The starting design was a nanobody of 124 residues, modelled against an HxlR family transcriptional regulator from Cyanobacteriota. It sat on a mostly helical face of the target, holding on through CDR3 with some help from CDR1.

Target sequence, possibly one domain of the protein: MQLSQSRNLPKKIPASQPTVAHIVEHTLGCKWMLEVLRLIRQGINRPGAMTRATEGLTTKVLNERLVDLVNFGIVEKVAYPEIPPRVEYKLTAFGSRFVEILDMIDDLEEYCQSRL

Starting nanobody: QVQLVESGGGLVQAGGSLKVSCAASGRGFSKRNLAWFRQAPGKEREFVSGIYTNGITKYADSVKGRFTISRDNTKNTVSLQMDSLKPEDTAVYYCAASSRYLYPSDDEDSFPYWGQGTQVTVSS

Predicted complex (target, then binder):
Amino acid sequence: MQLSQSRNLPKKIPASQPTVAHIVEHTLGCKWMLEVLRLIRQGINRPGAMTRATEGLTTKVLNERLVDLVNFGIVEKVAYPEIPPRVEYKLTAFGSRFVEILDMIDDLEEYCQSRL
Amino acid sequence: QVQLVESGGGLVQAGGSLKVSCAASGRGFSKRNLAWFRQAPGKEREFVSGIYTNGITKYADSVKGRFTISRDNTKNTVSLQMDSLKPEDTAVYYCAASSRYLYPSDDEDSFPYWGQGTQVTVSS
């Protein structure tokens, strides 16, 4: 019996992680995502401080963006054992390289404007 | 992409001085935090000193008062003046740069760009 053929094993199954291209697409497509990253990069990395610094950014939306950034491996959540607990978000090694891609978009925009 | 090239390492007697320098190429030098790390044989790489975009400097306790970090944003260089050197300072010294626009950090994960290192050897 040809079990291997009748089962049609898939080719290499992709890892559960999305591609970098997919992460870029998602990040650029979500409102507030770039602003949340900017705040974290500036050291405004506690959720309460982020909402206070950004008019129109709700706690619900912020939490959704932070979950995505953690799941993509761009940031990590760091909890400190205080009462109440202090939670901070900071770039990972991957995240530090990832934001360079986003900054290249700004670089290209600047190039385009300088040609006018 | 940022490329970092260290220079100025060498052999020096205990109590002596040495200056290591790091030349950076690529975009945005003035907007990056810069740091020196070192790794002695058989040990983990450790933070030595950092100089941040806001001008604040930081030093590991083991080098405080003996080492001075500086940067030159016009020449795209960062330097580490090492005085009163001890045999314990013997290591490969690595220059590192952060992504642009980052808050001051001495966390190794905050530095995606690294030079190949320069050897500093302090003889007793």
């Amino acid at each position: 019996m040809q079990l291997s053929q009748s089962r049609n094993l898939p080719k290499k199954i992709p890892a559960s992680q999305p591609t970098v291209a997919h992460i870029v697409e998602h990040t650029l497509g979500c409102k507030w995502m770039l602003e949340v990253l900017r705040l974290i990069r500036q050291g405004i990395n506690r959720p309460g401080a982020m909402t206070r610094a950004t008019e129109g950014l709700t706690t619900k939306v912020l939490n959704e963006r932070l979950v995505d950034l953690v799941n993509f491996g761009i940031v990590e959540k760091v909890a400190y054992p205080e009462i109440p607990p202090r939670v901070e978000y900071k770039l990972t090694a991957f995240g530090s390289r990832f934001v360079e891609i986003l900054d290249m978009i700004d670089d290209l925009e600047e190039y385009c404007q300088s040609r006018l | 992409q940022v490329q970092l090239v260290e220079s100025g390492g060498g052999l020096v007697q205990a109590g002596g001085s040495l200056k290591v320098s790091c030349a950076a190429s690529g975009r945005g030098f003035s907007k990056r935090n810069l740091a020196w790390f070192r790794q002695a044989p058989g040990k983990e790489r450790e933070f030595v000193s950092g100089i941040y975009t806001n001008g604040i400097t930081k030093y590991a306790d083991s080098v405080k008062g003996r080492f001075t970090i500086s940067r030159d944003n016009t020449k795209n260089t960062v330097s580490l003046q090492m005085d009163s050197l001890k045999p314990e300072d013997t290591a490969v010294y690595y220059c590192a740069a952060s992504s642009r626009y980052l808050y001051p950090s001495d966390d190794e994960d905050s530095f995606p760009y690294w030079g190949q290192g320069t050897q500093v050897t302090v003889s007793s």

Residues are numbered sequentially along each chain, not by an antibody scheme. Every structure here was computed, and every outcome came from comparing predicted interfaces, with nothing measured.

One target helix presented A93, S96 and R97, followed by an acidic stripe of E100, D103, D107 and E110. The binder met that stripe with R27 and R32 from CDR1 and R100 from CDR3. Its S99, Y101, D109, P112 and Y113 lay along the same helix, while its Y103 reached the neighbouring target segment from R41 to G43. Each trial was built on the baseline, meaning the best design up to that point.

Trial 1 changed S to H at position 99 in CDR3. The predicted verdict was a severely impaired binder. The binder's S99 had rested against target S96 and E100, and with histidine there the complex could not be modelled with confidence. Serine takes up very little room, so the likely explanation is that an imidazole ring did not fit between the loop and the helix.

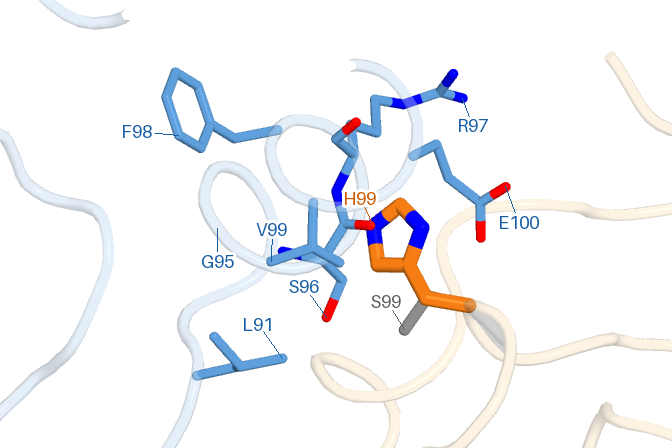
S to H at position 99, laid onto the baseline pose near target S96, V99 and E100, with the old side chain in gray, the new one in orange and target residues in blue. These views use one predicted model apiece and draw its polar contacts as dashes; the text counts only contacts that most of the models share.

Trial 2 changed Y to T at position 103 in CDR3. Once threonine was introduced, the predicted interaction weakened sharply. The binder's Y103 had formed a main-chain hydrogen bond with target R41 and leaned on G43, whereas the variant had no reliable placement. Threonine has the same backbone groups, which suggests that the aromatic ring was needed to seat this stretch of loop where the bond could form.

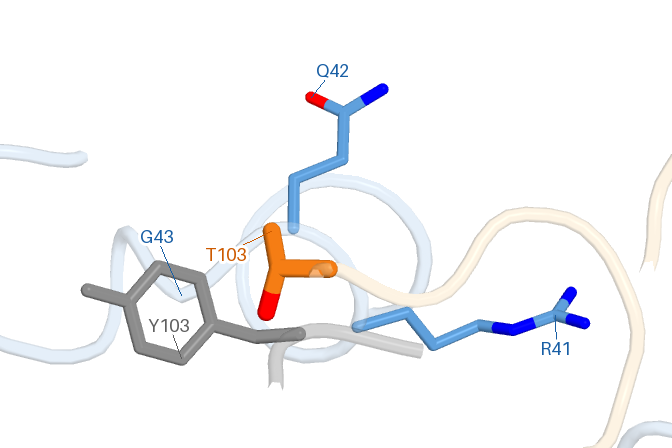
Y to T at position 103, with target R41, Q42 and G43.

Trial 3 combined four CDR3 edits: S to G at position 98, R to N at position 100, D to E at position 109 and Y to K at position 113. The complex was predicted to bind far less tightly than the baseline, and its geometry became uncertain. The binder's R100 had formed salt bridges with target E100, D103 and D107, which a short, neutral asparagine cannot do. Binder D109 had lain against target A93 and hydrogen bonded to S96, while binder Y113 had packed on target E100 and binder S98 had only grazed it. With so much changed at once, no single edit could be blamed.

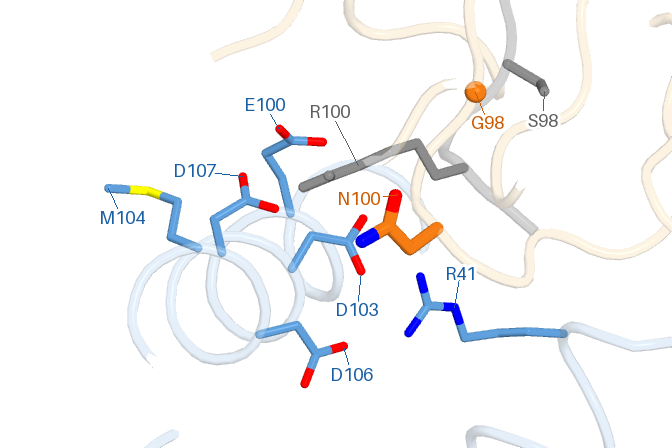
R to N at position 100 and S to G at position 98, with target R41, E100, D103 and D107.

Trial 4 changed P to W at position 112 in CDR3. The predicted effect on target engagement was a large reduction. The binder's P112 had sat against target S96 and R97, with a backbone hydrogen bond to R97, and the tryptophan variant found no convincing position on the target. A compact residue lying this close to a helix probably left too little space for an indole ring.

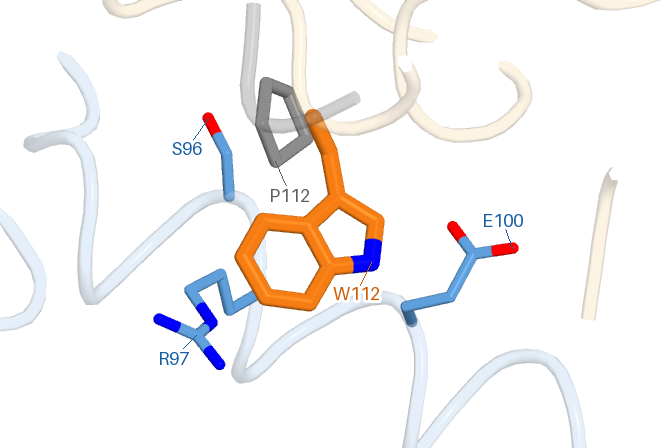
P to W at position 112, with target S96, R97 and E100.

Trial 5 changed R to V at position 100. The prediction was again a badly impaired binder. Besides its salt bridges, the binder's R100 had packed on target D103 and made backbone hydrogen bonds to target R41 and E100. With valine, no dependable pose remained. Valine is short, branched and nonpolar, so it plausibly could neither reach along the acidic stripe nor offer it a hydrogen bond donor.

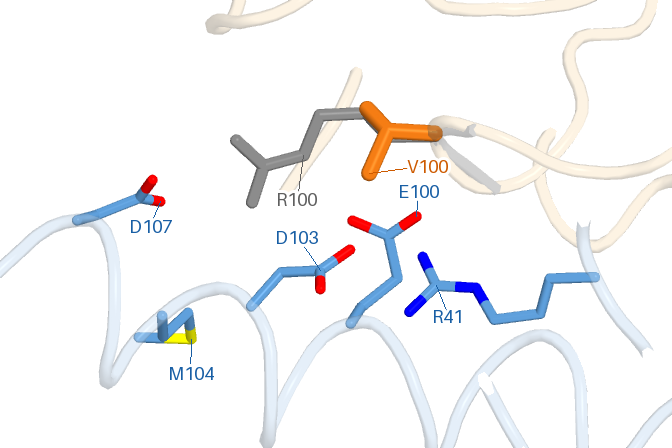
R to V at position 100, laid onto the baseline pose near target R41, E100, D103 and D107.

Trial 6 changed R to Y at position 100. With tyrosine in place, the predicted interaction strengthened, and this variant became the baseline. The arginine's salt bridges were gone, but binder Y100 packed on target D103 and D107, hydrogen bonded to D107, and made backbone hydrogen bonds to R41 and D103. Elsewhere, binder K31 gained a salt bridge with target E110, and binder S99 exchanged its packing on target E100 for a hydrogen bond to R41.

Positive charge was therefore not essential at this position. Arginine and tyrosine, unlike valine, are long and end in a hydrogen bond donor, and that seems to be what mattered. The ring may also have covered the helix surface better than a flexible chain did.

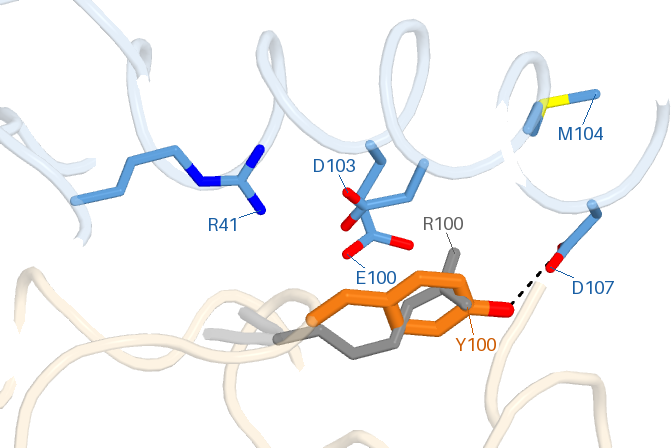
R to Y at position 100, with target R41, E100, D103 and D107.

Trial 7 changed P to A at position 112. The complex was predicted to bind about as tightly as the baseline, and the edit was not carried forward. Binder A112 still touched target S96 but lost the proline's packing and hydrogen bond with R97, while binder Y103 picked up contact with target Q42. Taken with the tryptophan result, this suggested that the position needed a small residue more than it needed proline's rigidity or the contact with R97.

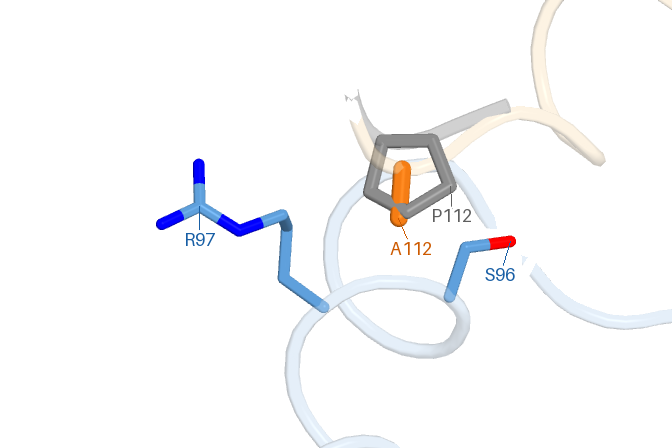
P to A at position 112, with target S96 and R97.

Trial 8 changed S to K at position 98. Predicted engagement of the target fell steeply. The binder's S98 had made only glancing contact with target E100, yet the lysine variant could not be placed with confidence. The contacts did not explain this. One possibility is that a long, charged side chain at the base of CDR3 disturbed the shape of the loop.

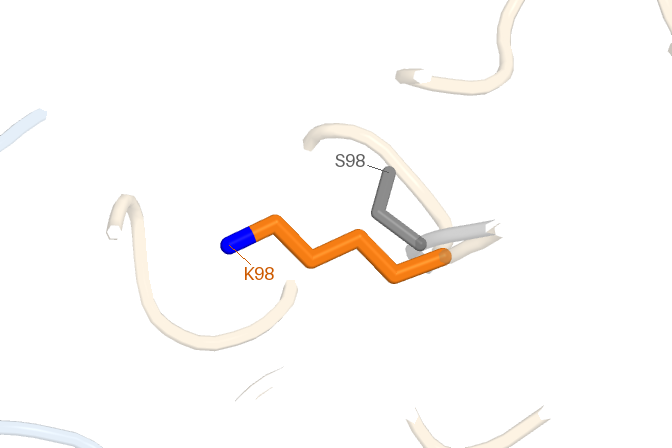
S to K at position 98, laid onto the baseline pose, with no target residue close enough to be drawn.

Trial 9 paired Y to S at position 103 with D to W at position 109. The computed verdict was a much poorer binder, with no trustworthy pose. In the baseline, binder Y103 packed on target R41 and G43 and kept its main-chain bond to R41. Binder D109 sat against target A93 and made a backbone hydrogen bond to S96, although it also lay near the like charge of target E76. Tryptophan removed that charge but added considerable bulk. Losing the ring at position 103 may have been enough by itself, as with threonine, so the trial said little about position 109.

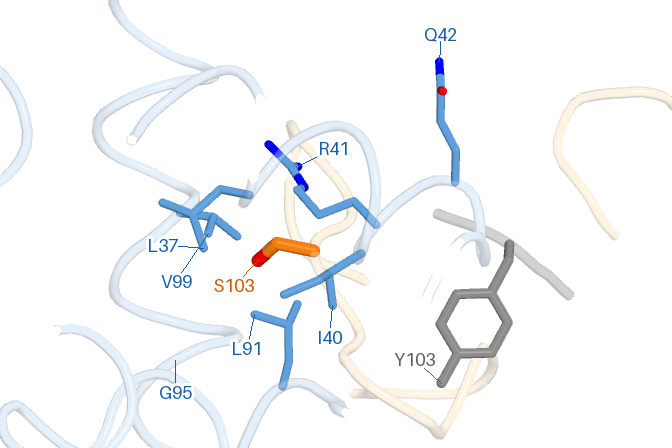
Y to S at position 103, laid onto the baseline pose near target I40, R41, Q42 and L91.

Trial 10 changed R to F at position 32 in CDR1. Once phenylalanine was introduced, the modelled interaction weakened greatly. The binder's R32 had formed a salt bridge with target E100, and the variant had no well-defined binding mode. A nonpolar ring offers a carboxylate neither an opposite charge nor a conventional hydrogen bond, which may account for the loss.

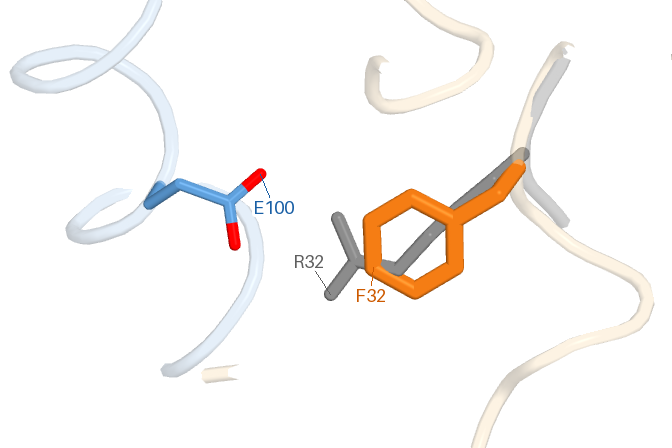
R to F at position 32, laid onto the baseline pose near target E100.

Trial 11 changed R to K at position 32. This complex was also predicted to bind far less tightly than the baseline. Lysine kept the charge that binder R32 had used against target E100, but the pose was still uncertain. Charge alone was apparently insufficient. Arginine reaches slightly farther, and its flat guanidinium group can engage both oxygens of a carboxylate, so its geometry may have been the requirement.

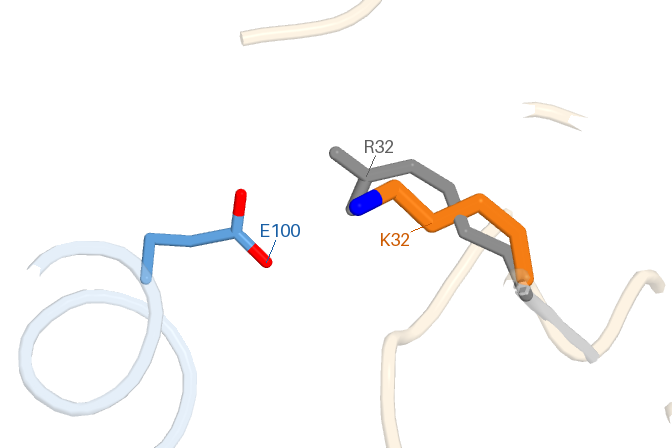
R to K at position 32, laid onto the baseline pose near target E100.

Trial 12 changed L to Q at position 102 in CDR3. The predicted effect was a large drop in engagement. Binder Q102 still packed on target R41, as the leucine had, and binder S99 regained contact with target E100, so the contacts gave no clear reason. The position lay near target L91 and V99 and the aliphatic part of R41, and a polar amide may have been costly in such nonpolar surroundings.

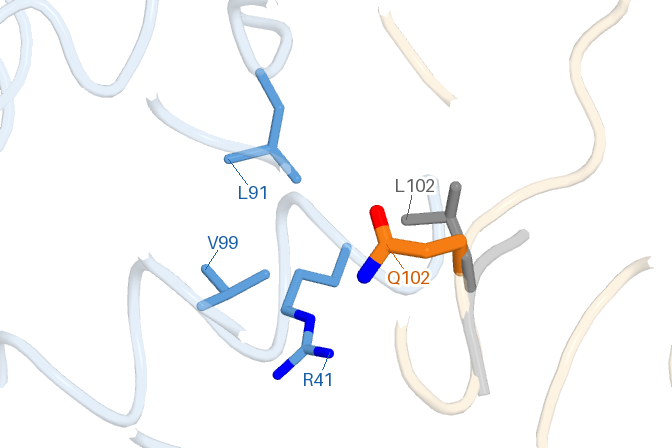
L to Q at position 102, with target R41, L91 and V99.

Trial 13 changed Y to R at position 113. The predicted verdict was an improved binder, which became the baseline. Binder Y113 had packed on target E100 and hydrogen bonded to it, and R113 replaced that with a salt bridge. The new charge also came close to target R97, but the pairing with E100 seemingly outweighed the repulsion. Lysine had appeared here only alongside the other edits of trial 3, so whether it could do the same job remained open.

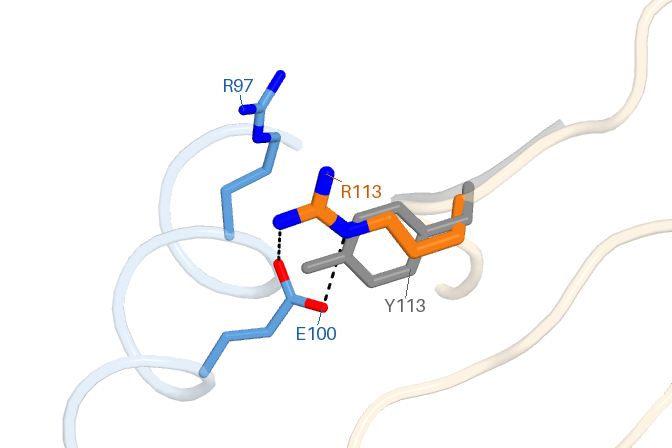
Y to R at position 113, with target R97 and E100.

Trial 14 changed R to D at position 32. With aspartate there, the predicted interaction weakened severely and no credible pose was found. The edit removed the salt bridge from binder R32 to target E100 and put a negative charge near the acidic stripe. Aromatic, basic and acidic replacements had now all fared badly, pointing to a need for arginine itself, even with binder R113 also paired to target E100.

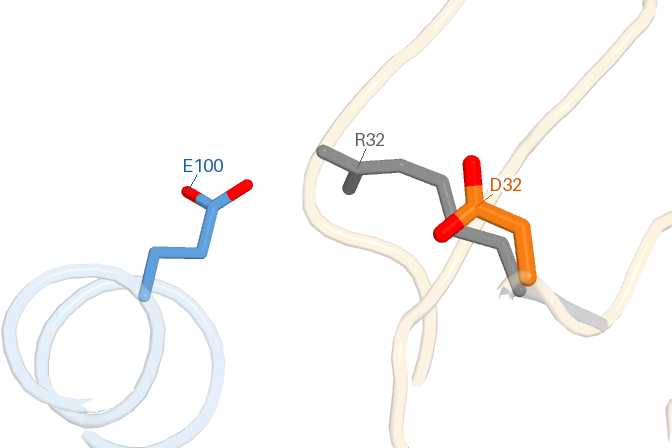
R to D at position 32, laid onto the baseline pose near target E100.

Trial 15 combined S to A at position 99 with L to I at position 102. The complex was predicted to bind more tightly than the baseline, and both edits were carried forward. Binder A99 gave up the serine's hydrogen bond to target R41 and lightly brushed target R41, S96, V99, E100 and D103. Binder I102 packed on R41 as leucine had. The contacts did not reveal the source of the gain, and neither edit was tried alone. The result did fit the earlier inferences that position 99 was a tight space and that position 102 preferred a hydrophobic side chain.

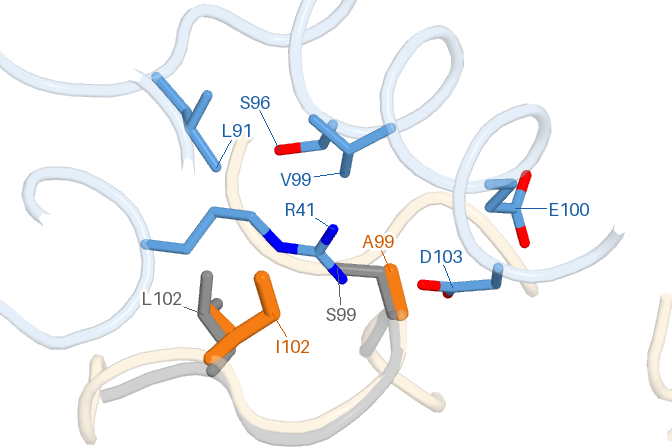
S to A at position 99 and L to I at position 102, with target R41, L91, S96 and V99.

Trial 16 changed R to H at position 27 in CDR1. Predicted engagement was comparable to the baseline, which stayed as it was. Binder R27 had packed on target D107 and formed a salt bridge with it, whereas H27 hardly reached it. That salt bridge appeared dispensable, perhaps because it lay at the exposed edge of the interface and binder Y100 already engaged D107.

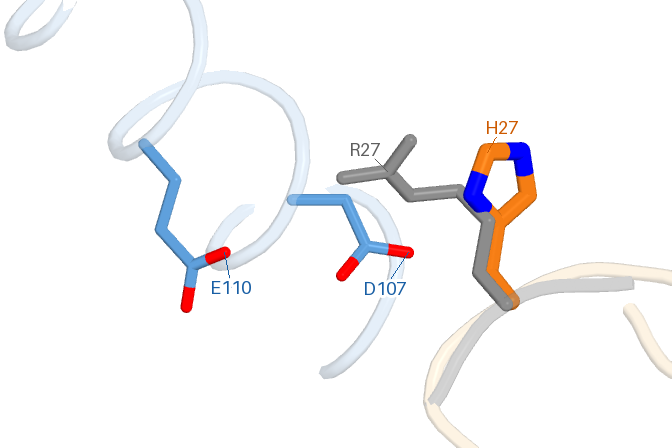
R to H at position 27, with target D107 and E110.

Trial 17 combined R to H at position 27 with S to T at position 105, D to T at position 106 and S to N at position 110. The computed verdict was a better binder, and all four edits were kept. Binder H27 again only skimmed target D107, and positions 105 and 106 had no consistent target contact before or after. Binder S110 had been at the limit of contact with target S96, but N110 hydrogen bonded to S96 and to the backbone of target L91. Binder Y103 also gained packing on L91 and a hydrogen bond to its backbone.

Asparagine's longer reach and its amide, which can both donate and accept hydrogen bonds, offered a plausible explanation. The edit at position 27 had been neutral alone, but the other three were never separated, and the threonines could have helped by shaping the loop.

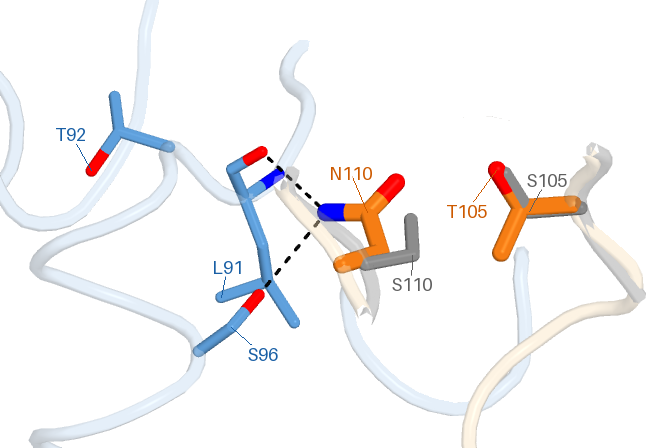
S to N at position 110 and S to T at position 105, with target L91, T92 and S96.

The design from trial 17 was the best overall, with a confidently modelled interface and predicted binding far better than that of the start. It carried H27, A99, Y100, I102, T105, T106, N110 and R113 as its changes.

Final nanobody: QVQLVESGGGLVQAGGSLKVSCAASGHGFSKRNLAWFRQAPGKEREFVSGIYTNGITKYADSVKGRFTISRDNTKNTVSLQMDSLKPEDTAVYYCAASAYYIYPTTDEDNFPRWGQGTQVTVSS

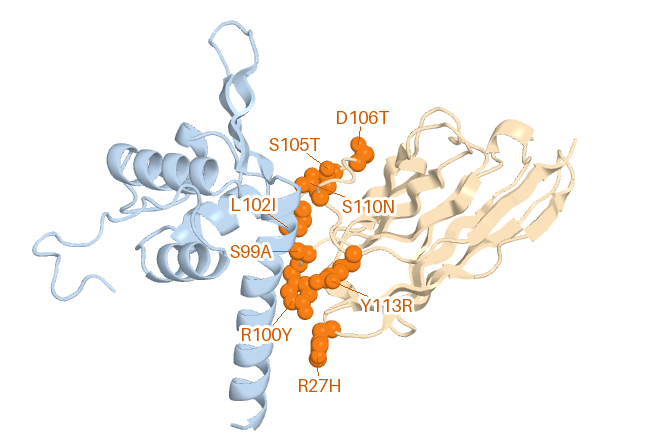
The whole final complex, with the target in pale blue, the binder in pale orange and the side chains that differ from the start as orange spheres.

Along the target's acidic stripe, the predictions favored a long side chain with a hydrogen bond donor at binder position 100, where tyrosine covered target D103 and D107. They favored arginine at binder position 113 against target E100, with binder K31 pairing with target E110 at the far end. Arginine was also worth keeping at binder position 32, where every replacement fared badly, although its salt bridge was not among the main contacts of the final model. The charge at binder position 27 was optional.

Around target R41 and L91, the predictions favored leucine or isoleucine at binder position 102 and tyrosine at 103. Near target A93 and S96, the best design relied on binder D109 and N110 for hydrogen bonds, though neither position was tested alone. Binder positions 98, 99 and 112 appeared to need small residues. The changes to avoid, on these predictions, were bulk at those three positions, a short side chain at 100 or 103, a polar one at 102, and the loss of arginine at 32.